# Redesigning a helical minibinder against a Pedobacter SRPBCC protein

This site on an SRPBCC family protein from Pedobacter posed a mixed chemical problem. An acidic loop, several lysines, a tryptophan on a strand and stretches of accessible backbone all had to be met by side chains projecting from the helices of a 65-residue binder. Any polar group covered in the process would give up water and need a new partner.

Target sequence: MKNQDIEITVLIKAPVTKIWNAISSVEEMKNWYFTLKDFKPVPGFKFKFWAGPDEKQYLHCCEVIDVEPLKRLSYTWRYEGFPGNSLVIWILEEQQNNHTLLILKHVDVETLKNEYPAFDPENFVAGWKSITHNLKEYAER

Starting binder: GLSYKELVRRLLQNIPFRHAYHQLQYDFDDYLEEHGASASREEIREQFRELKRKQRELIERWLAQ

A model of the two together, with the target as the first chain:
């Protein structure tokens, strides 16, 4: 991981097909991810959503870049009205015993930094840890 | 006790709350997309006040549980 890039690794005791369905379907995302209006795992698909750590919410603007079923999903990540752009990458590695190693990367996250503390890297790290924990709990049910 | 900001932070970890909270924002966004070019400034401001009122009421309802 570069100094400013985020990388989180989680072992999930569920088959890779289950994790893939969870991260590629808006209906499944409602159970663990941010609240999206729509999502399609197709390069070029653009989506926006509101999220933030407290009553101040920020509009995320994303575009799907790479989709390799059962292996990788990536989308850009920027904010309406704020500088910077970044890339979120979900990587799935099939393990023995129908387990999945989930790797989340957030590349160029430092470009998002601005005058508001919500955009500090440690807040992104905390948020992704919470989100990947939710995915693990959801998938292991 | 916890500050208001910290209480909201904890509520946003609750997925049903988060969905309801963000749905209020999406409803306002939809209003702006459909009516924003034709609505008066005062009408838009009233819709924004209504969004904030609904968000506060949702927070208060969940904190009362």
């Amino acid at each position: 991981m570069k100094n400013q890039d985020i990388e989180i690794t989680v072992l999930i005791k569920a088959p890779v097909t289950k994790i893939w369905n969870a991260i590629s379907s808006v209906e499944e995302m409602k159970n663990w991810y941010f609240t999206l209006k729509d999502f399609k795992p197709v390069p070029g698909f653009k989506f926006k959503f509101w999220a933030g750590p407290d009553e101040k919410q920020y509009l995320h603007c994303c575009e799907v870049i790479d989709v390799e079923p059962l292996k990788r999903l990536s989308y850009t990540w920027r904010y309406e009205g704020f500088p910077g752009n970044s890339l979120v990458i979900w990587i799935l590695e099939e393990q023995q015993n129908n387990h999945t190693l989930l790797i989340l990367k957030h590349v160029d996250v430092e470009t998002l930094k601005n005058e508001y503390p919500a955009f500090d890297p440690e807040n992104f790290v905390a948020g992704w840890k919470s989100i990947t924990h939710n995915l693990k709990e959801y998938a292991e049910r | 006790g916890l500050s208001y900001k910290e209480l909201v932070r904890r509520l946003l970890q609750n997925i049903p709350f988060r969905h309801a909270y963000h749905q209020l924002q999406y409803d306002f966004d939809d209003y702006l997309e459909e009516h924003g070019a034709s609505a008066s400034r005062e009408e838009i401001r009233e819709q924004f006040r209504e969004l904030k009122r609904k968000q506060r009421e949702l927070i208060e309802r969940w904190l009362a549980q």

All structures and binding effects described here were computed, and none was measured. A script chose the substitutions and applied them to the current lead, which at first was the starting binder.

## Lys5 to Tyr and Tyr26 to Phe

Binder Lys5 lay against target Asp54 and Glu55. Binder Tyr26 hydrogen-bonded to the target backbone at Thr35 and Trp50 and touched Lys37, Phe49 and Trp50. Changing them to tyrosine and phenylalanine was predicted to be severely damaging, and no reliable complex emerged. Losing the Tyr26 hydroxyl was a plausible cause, though its effect could not be separated from the change at position 5.

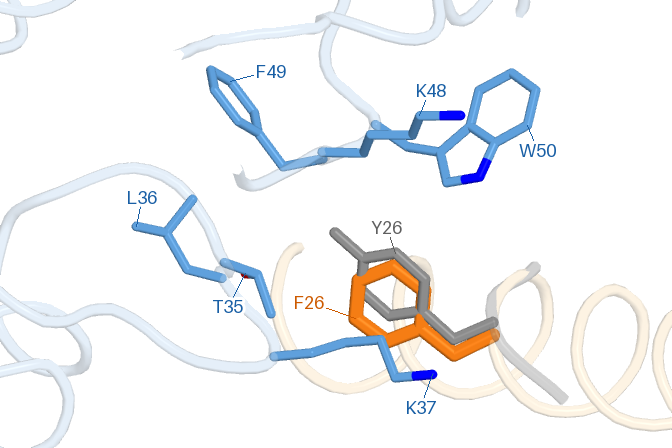
Tyr26 to Phe overlaid on the lead's pose, with the old side chain gray, the new one orange and target residues, including Thr35, Lys37 and Trp50, blue. Only one of the repeated predictions is pictured each time, with dashes for its possible hydrogen bonds; the discussion ignores those that don't recur across predictions.

## Arg18 to Ala and His22 to Gln

Alanine replaced binder Arg18, which hydrogen-bonded to the backbone of target Tyr33. Glutamine replaced His22, which contacted target Thr35, Trp50 and Gln57. This variant was a far poorer predicted binder and could not be placed with confidence. Alanine cannot make arginine's side-chain bond, but either substitution might have been responsible.

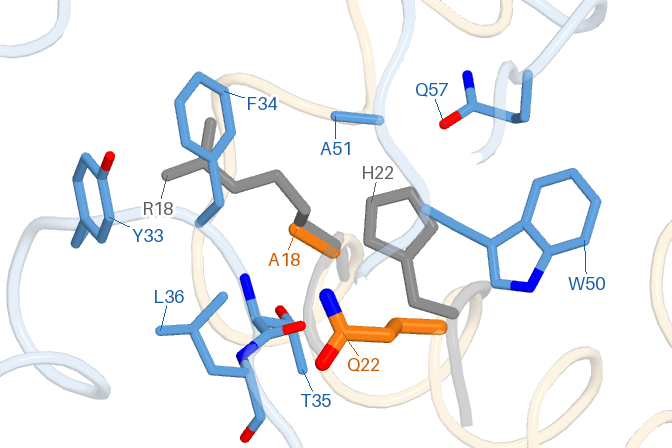
Arg18 to Ala and His22 to Gln overlaid on the lead's pose, near target Tyr33, Thr35, Trp50 and Gln57.

## Val8 to Tyr

Binder Val8, resting on target Asp54 and Glu55, became tyrosine. The substitution was predicted to be tolerated, with essentially no change, and was not kept. The ring touched the same two residues, while small contact gains and losses elsewhere may have cancelled out.

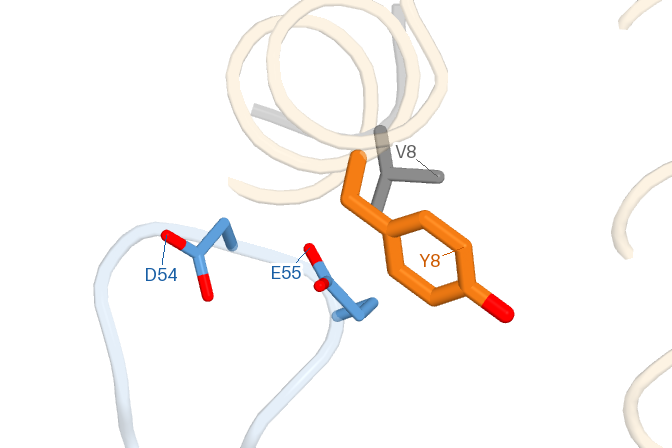
Val8 to Tyr beside target Asp54 and Glu55.

## Arg18 to Phe

Binder Arg18, the partner of the target's Tyr33 backbone, was changed alone to phenylalanine. This was expected to hurt greatly, leaving the binding mode unresolved. A phenyl ring has bulk but no hydrogen-bond donor, so the position probably depended on arginine's polar tip.

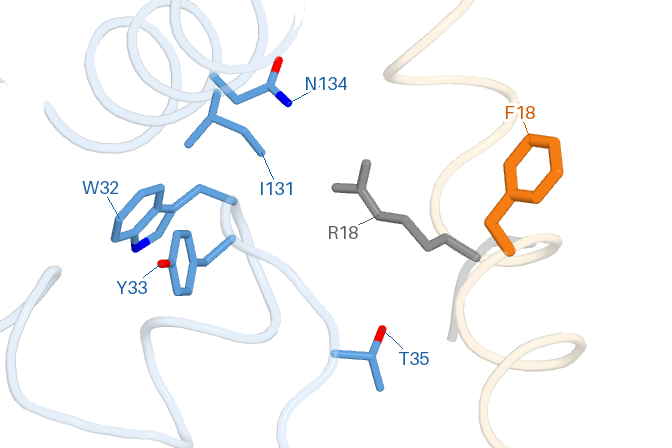
Arg18 to Phe overlaid on the lead's pose, near target Trp32, Tyr33 and Asn134.

## His22 to Ala

Binder His22 sat against target Thr35 and Trp50 and hydrogen-bonded to Gln57 and the Trp50 backbone. Trimming it to alanine was predicted to be advantageous, and this variant became the current lead.

Ala22 touched only Thr35, while binder Tyr21 gained packing against target Glu55. The lost bonds did not explain an improvement. Perhaps histidine had crowded the interface, or its bonds had not repaid the cost of stripping water from the ring.

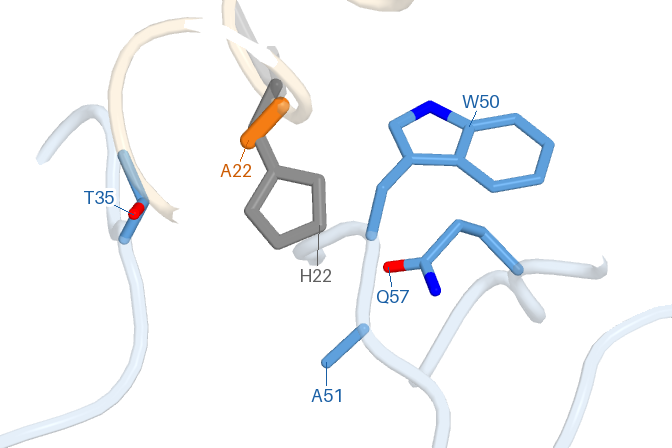
His22 to Ala among target Thr35, Trp50 and Gln57.

## Asp30 to Met

In the Ala22 lead, binder Asp30 formed a salt bridge with target Lys37. Methionine here gave a much poorer predicted binder with no dependable pose. Since a neutral side chain cannot balance lysine's charge, the ion pair appeared important.

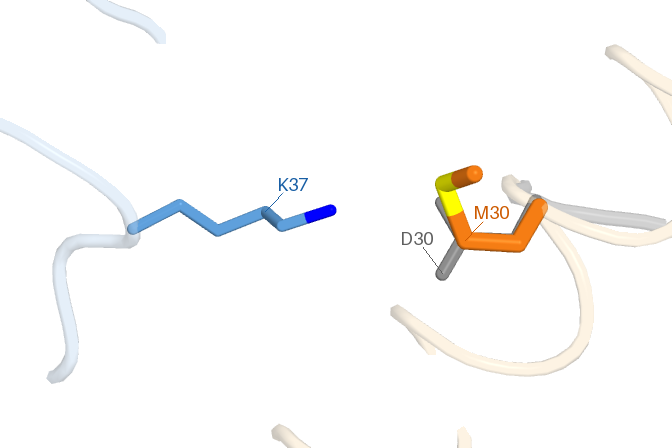
Asp30 to Met overlaid on the lead's pose, beside target Lys37.

## Arg9 to Leu and Tyr21 to Ile

Binder Arg9 only grazed target Pro53, Asp54 and Asn123, whereas Tyr21 leaned on target Glu55 and Gln57 and bonded to the Glu55 backbone. Substituting leucine and isoleucine was predicted to be highly damaging. The complex became uncertain, possibly because the pair removed both a positive charge and a long aromatic side chain near the acidic loop.

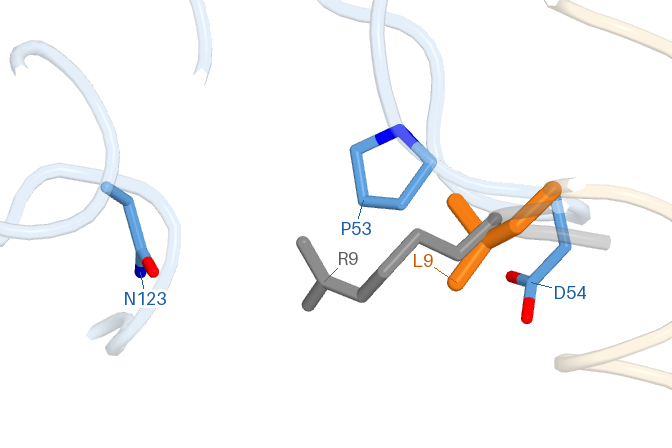
Arg9 to Leu near target Pro53, Asp54 and Asn123.

## Val8 to Asn

Asparagine took the place of binder Val8 against target Asp54 and Glu55. It was expected to hurt badly, and no convincing pose was found. Given that tyrosine had been tolerated, the likelier problem was lost nonpolar surface, or asparagine's poor fit to a helix, rather than size.

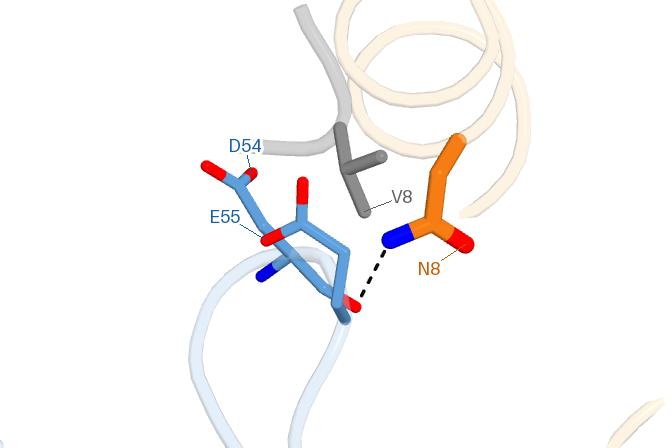
Val8 to Asn beside target Asp54 and Glu55.

## Arg18 to Lys and Asp29 to Asn

Binder Arg18 bonded to the target's Tyr33 backbone, and binder Asp29 touched and hydrogen-bonded to target Trp50. Exchanging them for lysine and asparagine was predicted to be severely damaging, with no trustworthy complex. Lysine lacks arginine's broad array of donors and asparagine is a weaker acceptor than aspartate, so either conservative change could have mattered.

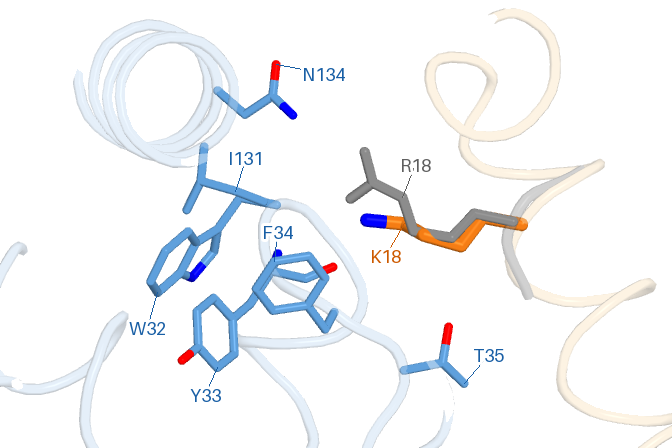
Arg18 to Lys overlaid on the lead's pose, near target Trp32, Tyr33 and Thr35.

## Arg9 to Pro and Ile15 to Val

Binder Arg9 skimmed target Pro53, Asp54 and Asn123, and binder Ile15 lightly brushed target Lys30, Asn31, Trp32 and Asn134. With proline and valine in their places, the variant was a far poorer predicted binder, its position unsettled. Such faint contacts explained little. Proline, which lacks a backbone NH, may have disrupted the first helix.

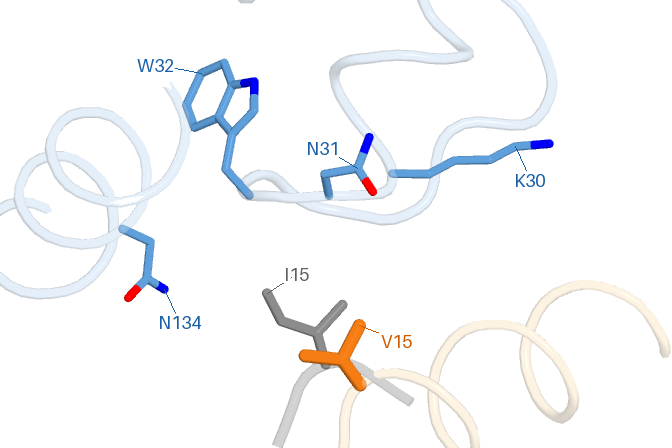
Ile15 to Val near target Lys30, Asn31, Trp32 and Asn134.

## Arg9 to Tyr and Tyr26 to Lys

Tyrosine replaced binder Arg9 at the fringe of the acidic loop. Lysine replaced Tyr26, which bridged the target backbone at Thr35 and Trp50 and lay against Lys37. Together they were expected to hurt severely, and no clear binding mode remained. Lys26 may have both broken that bridge and repelled target Lys37, although it was not tested alone.

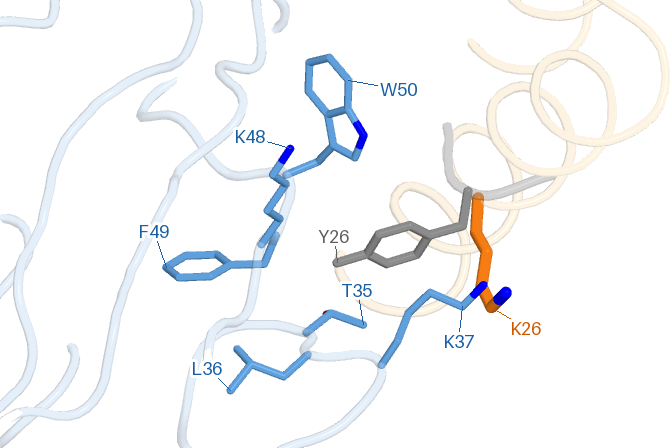
Tyr26 to Lys overlaid on the lead's pose, among target Thr35, Lys37 and Trp50.

## Val8 to Ala and Gln25 to Asp

Binder Val8, touching target Asp54 and Glu55, became alanine, and Gln25, lying on target Trp50, became aspartate. The result was a much poorer predicted binder without a reliable pose. Both side chains were shortened, so packing may have suffered at either place.

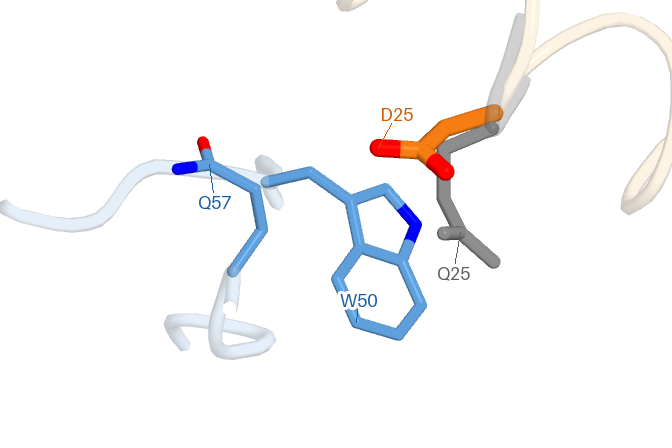
Gln25 to Asp overlaid on the lead's pose, beside target Trp50 and Gln57.

## Tyr4 to Asn and Val8 to Asn

Binder Tyr4 contacted target Glu55, and Val8 contacted both Asp54 and Glu55. Asparagine at both positions was predicted to be very damaging, leaving the complex ill defined. Asn8 alone had already had that effect, so little could be learned about position 4.

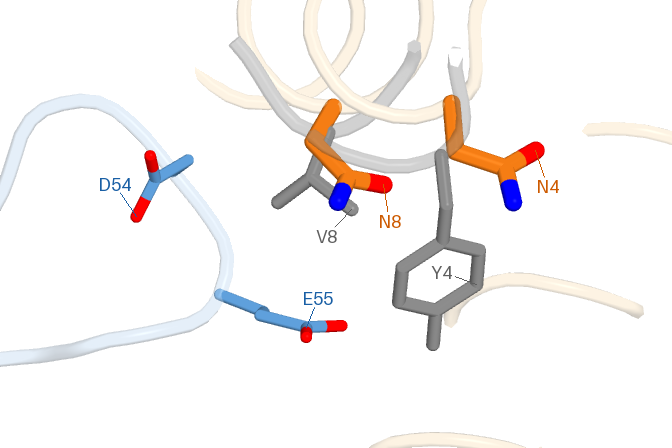
Tyr4 to Asn and Val8 to Asn beside target Asp54 and Glu55.

## Arg18 to Lys and Tyr21 to Asn

Binder Arg18 and Tyr21 bonded to the target backbone at Tyr33 and Glu55, respectively, and Tyr21 also met target Gln57. Lysine and asparagine in their places were expected to hurt greatly. No secure placement resulted, perhaps because the shorter side chains missed their partners. Lys18 had now appeared in two poor variants, but never alone.

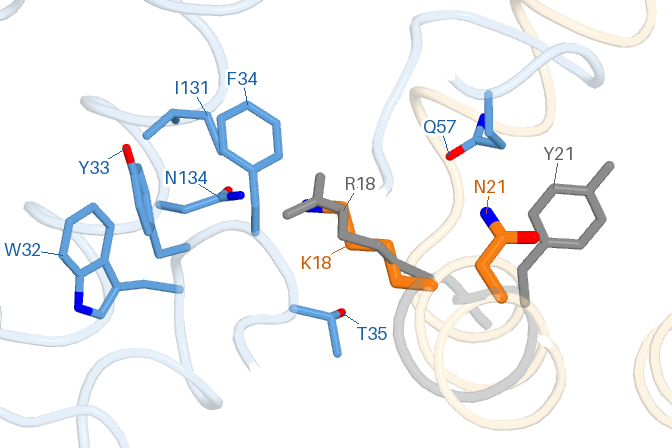
Arg18 to Lys and Tyr21 to Asn overlaid on the lead's pose, near target Tyr33, Thr35 and Gln57.

## His19 to Ile and Gln25 to Leu

Binder His19 hydrogen-bonded to target Thr35 and the Lys30 backbone and packed against both residues, while Gln25 rested on target Trp50. The variant with isoleucine and leucine was a poorer predicted binder.

Ile19 retained only packing against Lys30, and Leu25 touched target Trp50 and Gln57. Binder Gln13 and Tyr21 also lost their bonds to target Ser130 and Glu55. The added nonpolar contact apparently did not make up for the missing polar interactions.

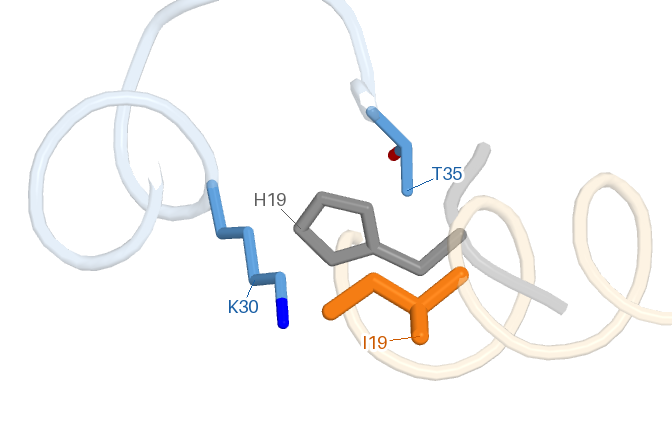
His19 to Ile beside target Lys30 and Thr35.

## His19 to Asn and Gln25 to Arg

Binder His19, bonded to target Lys30 and Thr35, became asparagine, and Gln25, on target Trp50, became arginine. The pair was predicted to be strongly advantageous and joined Ala22 in the current lead.

Asn19 preserved the hydrogen bonds with a smaller side chain. Arg25 lay on Trp50, where a cation–π attraction was plausible. Binder Arg9, Ile15 and Ile59 gained packing against target Pro53, Asn31 and Glu55, respectively. The Gln13 and Tyr21 bonds disappeared here too, which suggested that they were dispensable. Neither substitution could be credited separately.

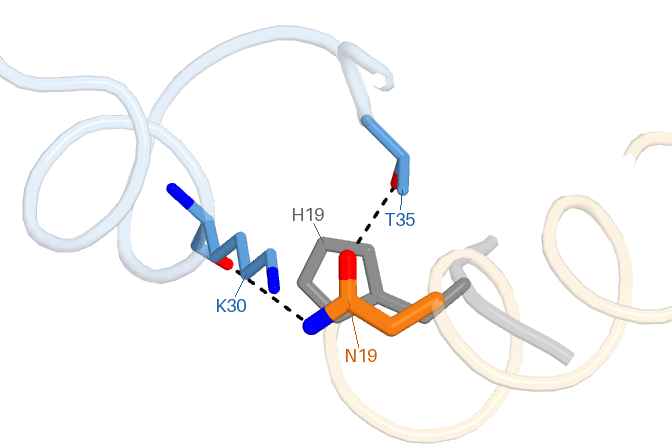
His19 to Asn beside target Lys30 and Thr35.

## Leu12 to Phe and Leu32 to Val

Binder Leu12 touched target Asp54, while binder Leu32 had no lasting contact with the target. Changing them to phenylalanine and valine was expected to help, and both were carried into the current lead.

Phe12 spread across target Pro53, Asp54 and Glu55, while binder Lys5 and Val8 let go of Asp54, at the cost of a Lys5 salt bridge. Aromatic rings pack well against proline, which may have explained the gain, though an effect of Val32 within the binder remained possible.

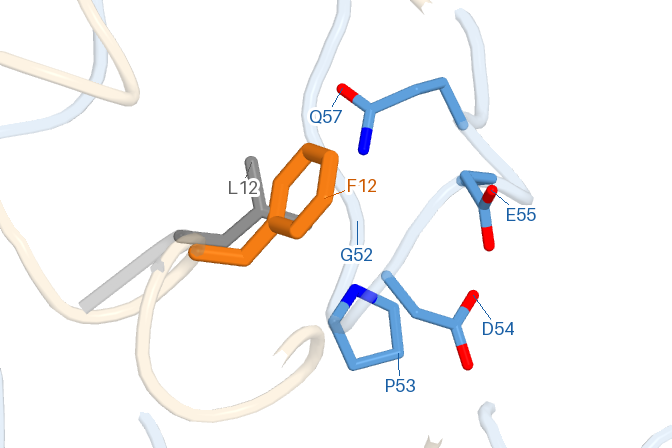
Leu12 to Phe beside target Pro53, Asp54 and Glu55.

## Arg18 to Glu and Asp29 to Gln

Binder Arg18 and Asp29 still hydrogen-bonded to the target's Tyr33 backbone and Trp50. Glutamate and glutamine there were predicted to be severely damaging and yielded no credible pose. A carboxylate cannot donate to a backbone carbonyl, which offered one explanation, but Gln29 may also have contributed.

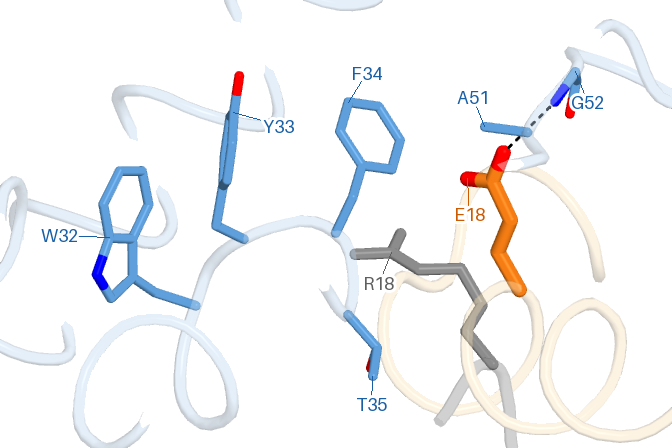
Arg18 to Glu near target Trp32, Tyr33 and Thr35.

## Phe12 to His and Tyr26 to Val

Histidine replaced binder Phe12 over target Pro53, Asp54 and Glu55, and valine replaced Tyr26 against target Thr35, Lys37 and Trp50. This made a far poorer predicted binder of uncertain orientation. Valine could not supply tyrosine's bonds to the backbone, and the more polar histidine may have covered the loop less well.

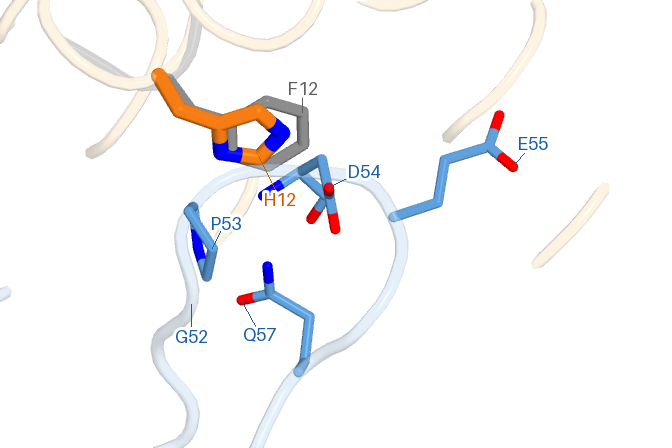
Phe12 to His beside target Pro53, Asp54 and Glu55.

## The resulting design and what the target favors

The best design carried Leu12 to Phe, His19 to Asn, His22 to Ala, Gln25 to Arg and Leu32 to Val. It was a far better predicted binder than the start, with a confidently modelled interface.

Final binder: GLSYKELVRRLFQNIPFRNAYAQLRYDFDDYVEEHGASASREEIREQFRELKRKQRELIERWLAQ

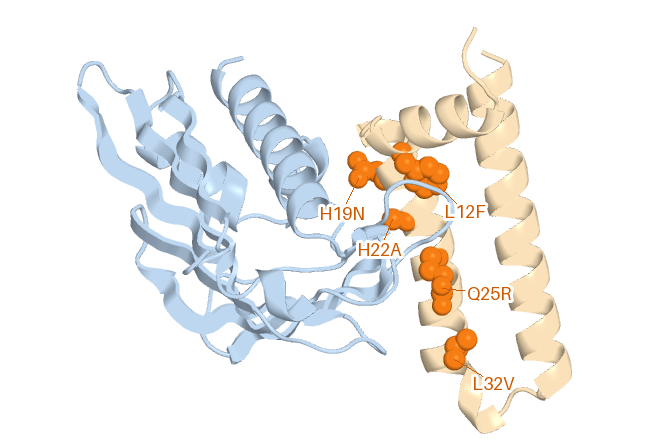
The whole final complex, with the target pale blue, the binder pale orange and side chains that differ from the start as orange spheres.

The predictions favored a second helix with precisely placed polar groups: Arg18 for the target's Tyr33 backbone, a compact hydrogen-bonding Asn19 for target Lys30 and Thr35, Tyr26 for the target backbone at Thr35 and Trp50, and an acidic Asp30 for target Lys37. Near target Trp50, they favored a small residue at binder position 22, with Arg25 lying on the tryptophan and Asp29 bonding to it. Along the target's acidic loop they favored aromatic Phe12 and Tyr21, with valine or tyrosine at binder position 8.

Single substitutions supported the preferences at positions 8, 18, 22 and 30, while the others rested on paired changes and were less certain. The predictions argued most directly against a nonpolar replacement for Arg18 or Asp30 and against asparagine at position 8. More tentatively, they disfavored losing the Tyr26 hydroxyl, making position 19 nonpolar and placing proline within the first helix.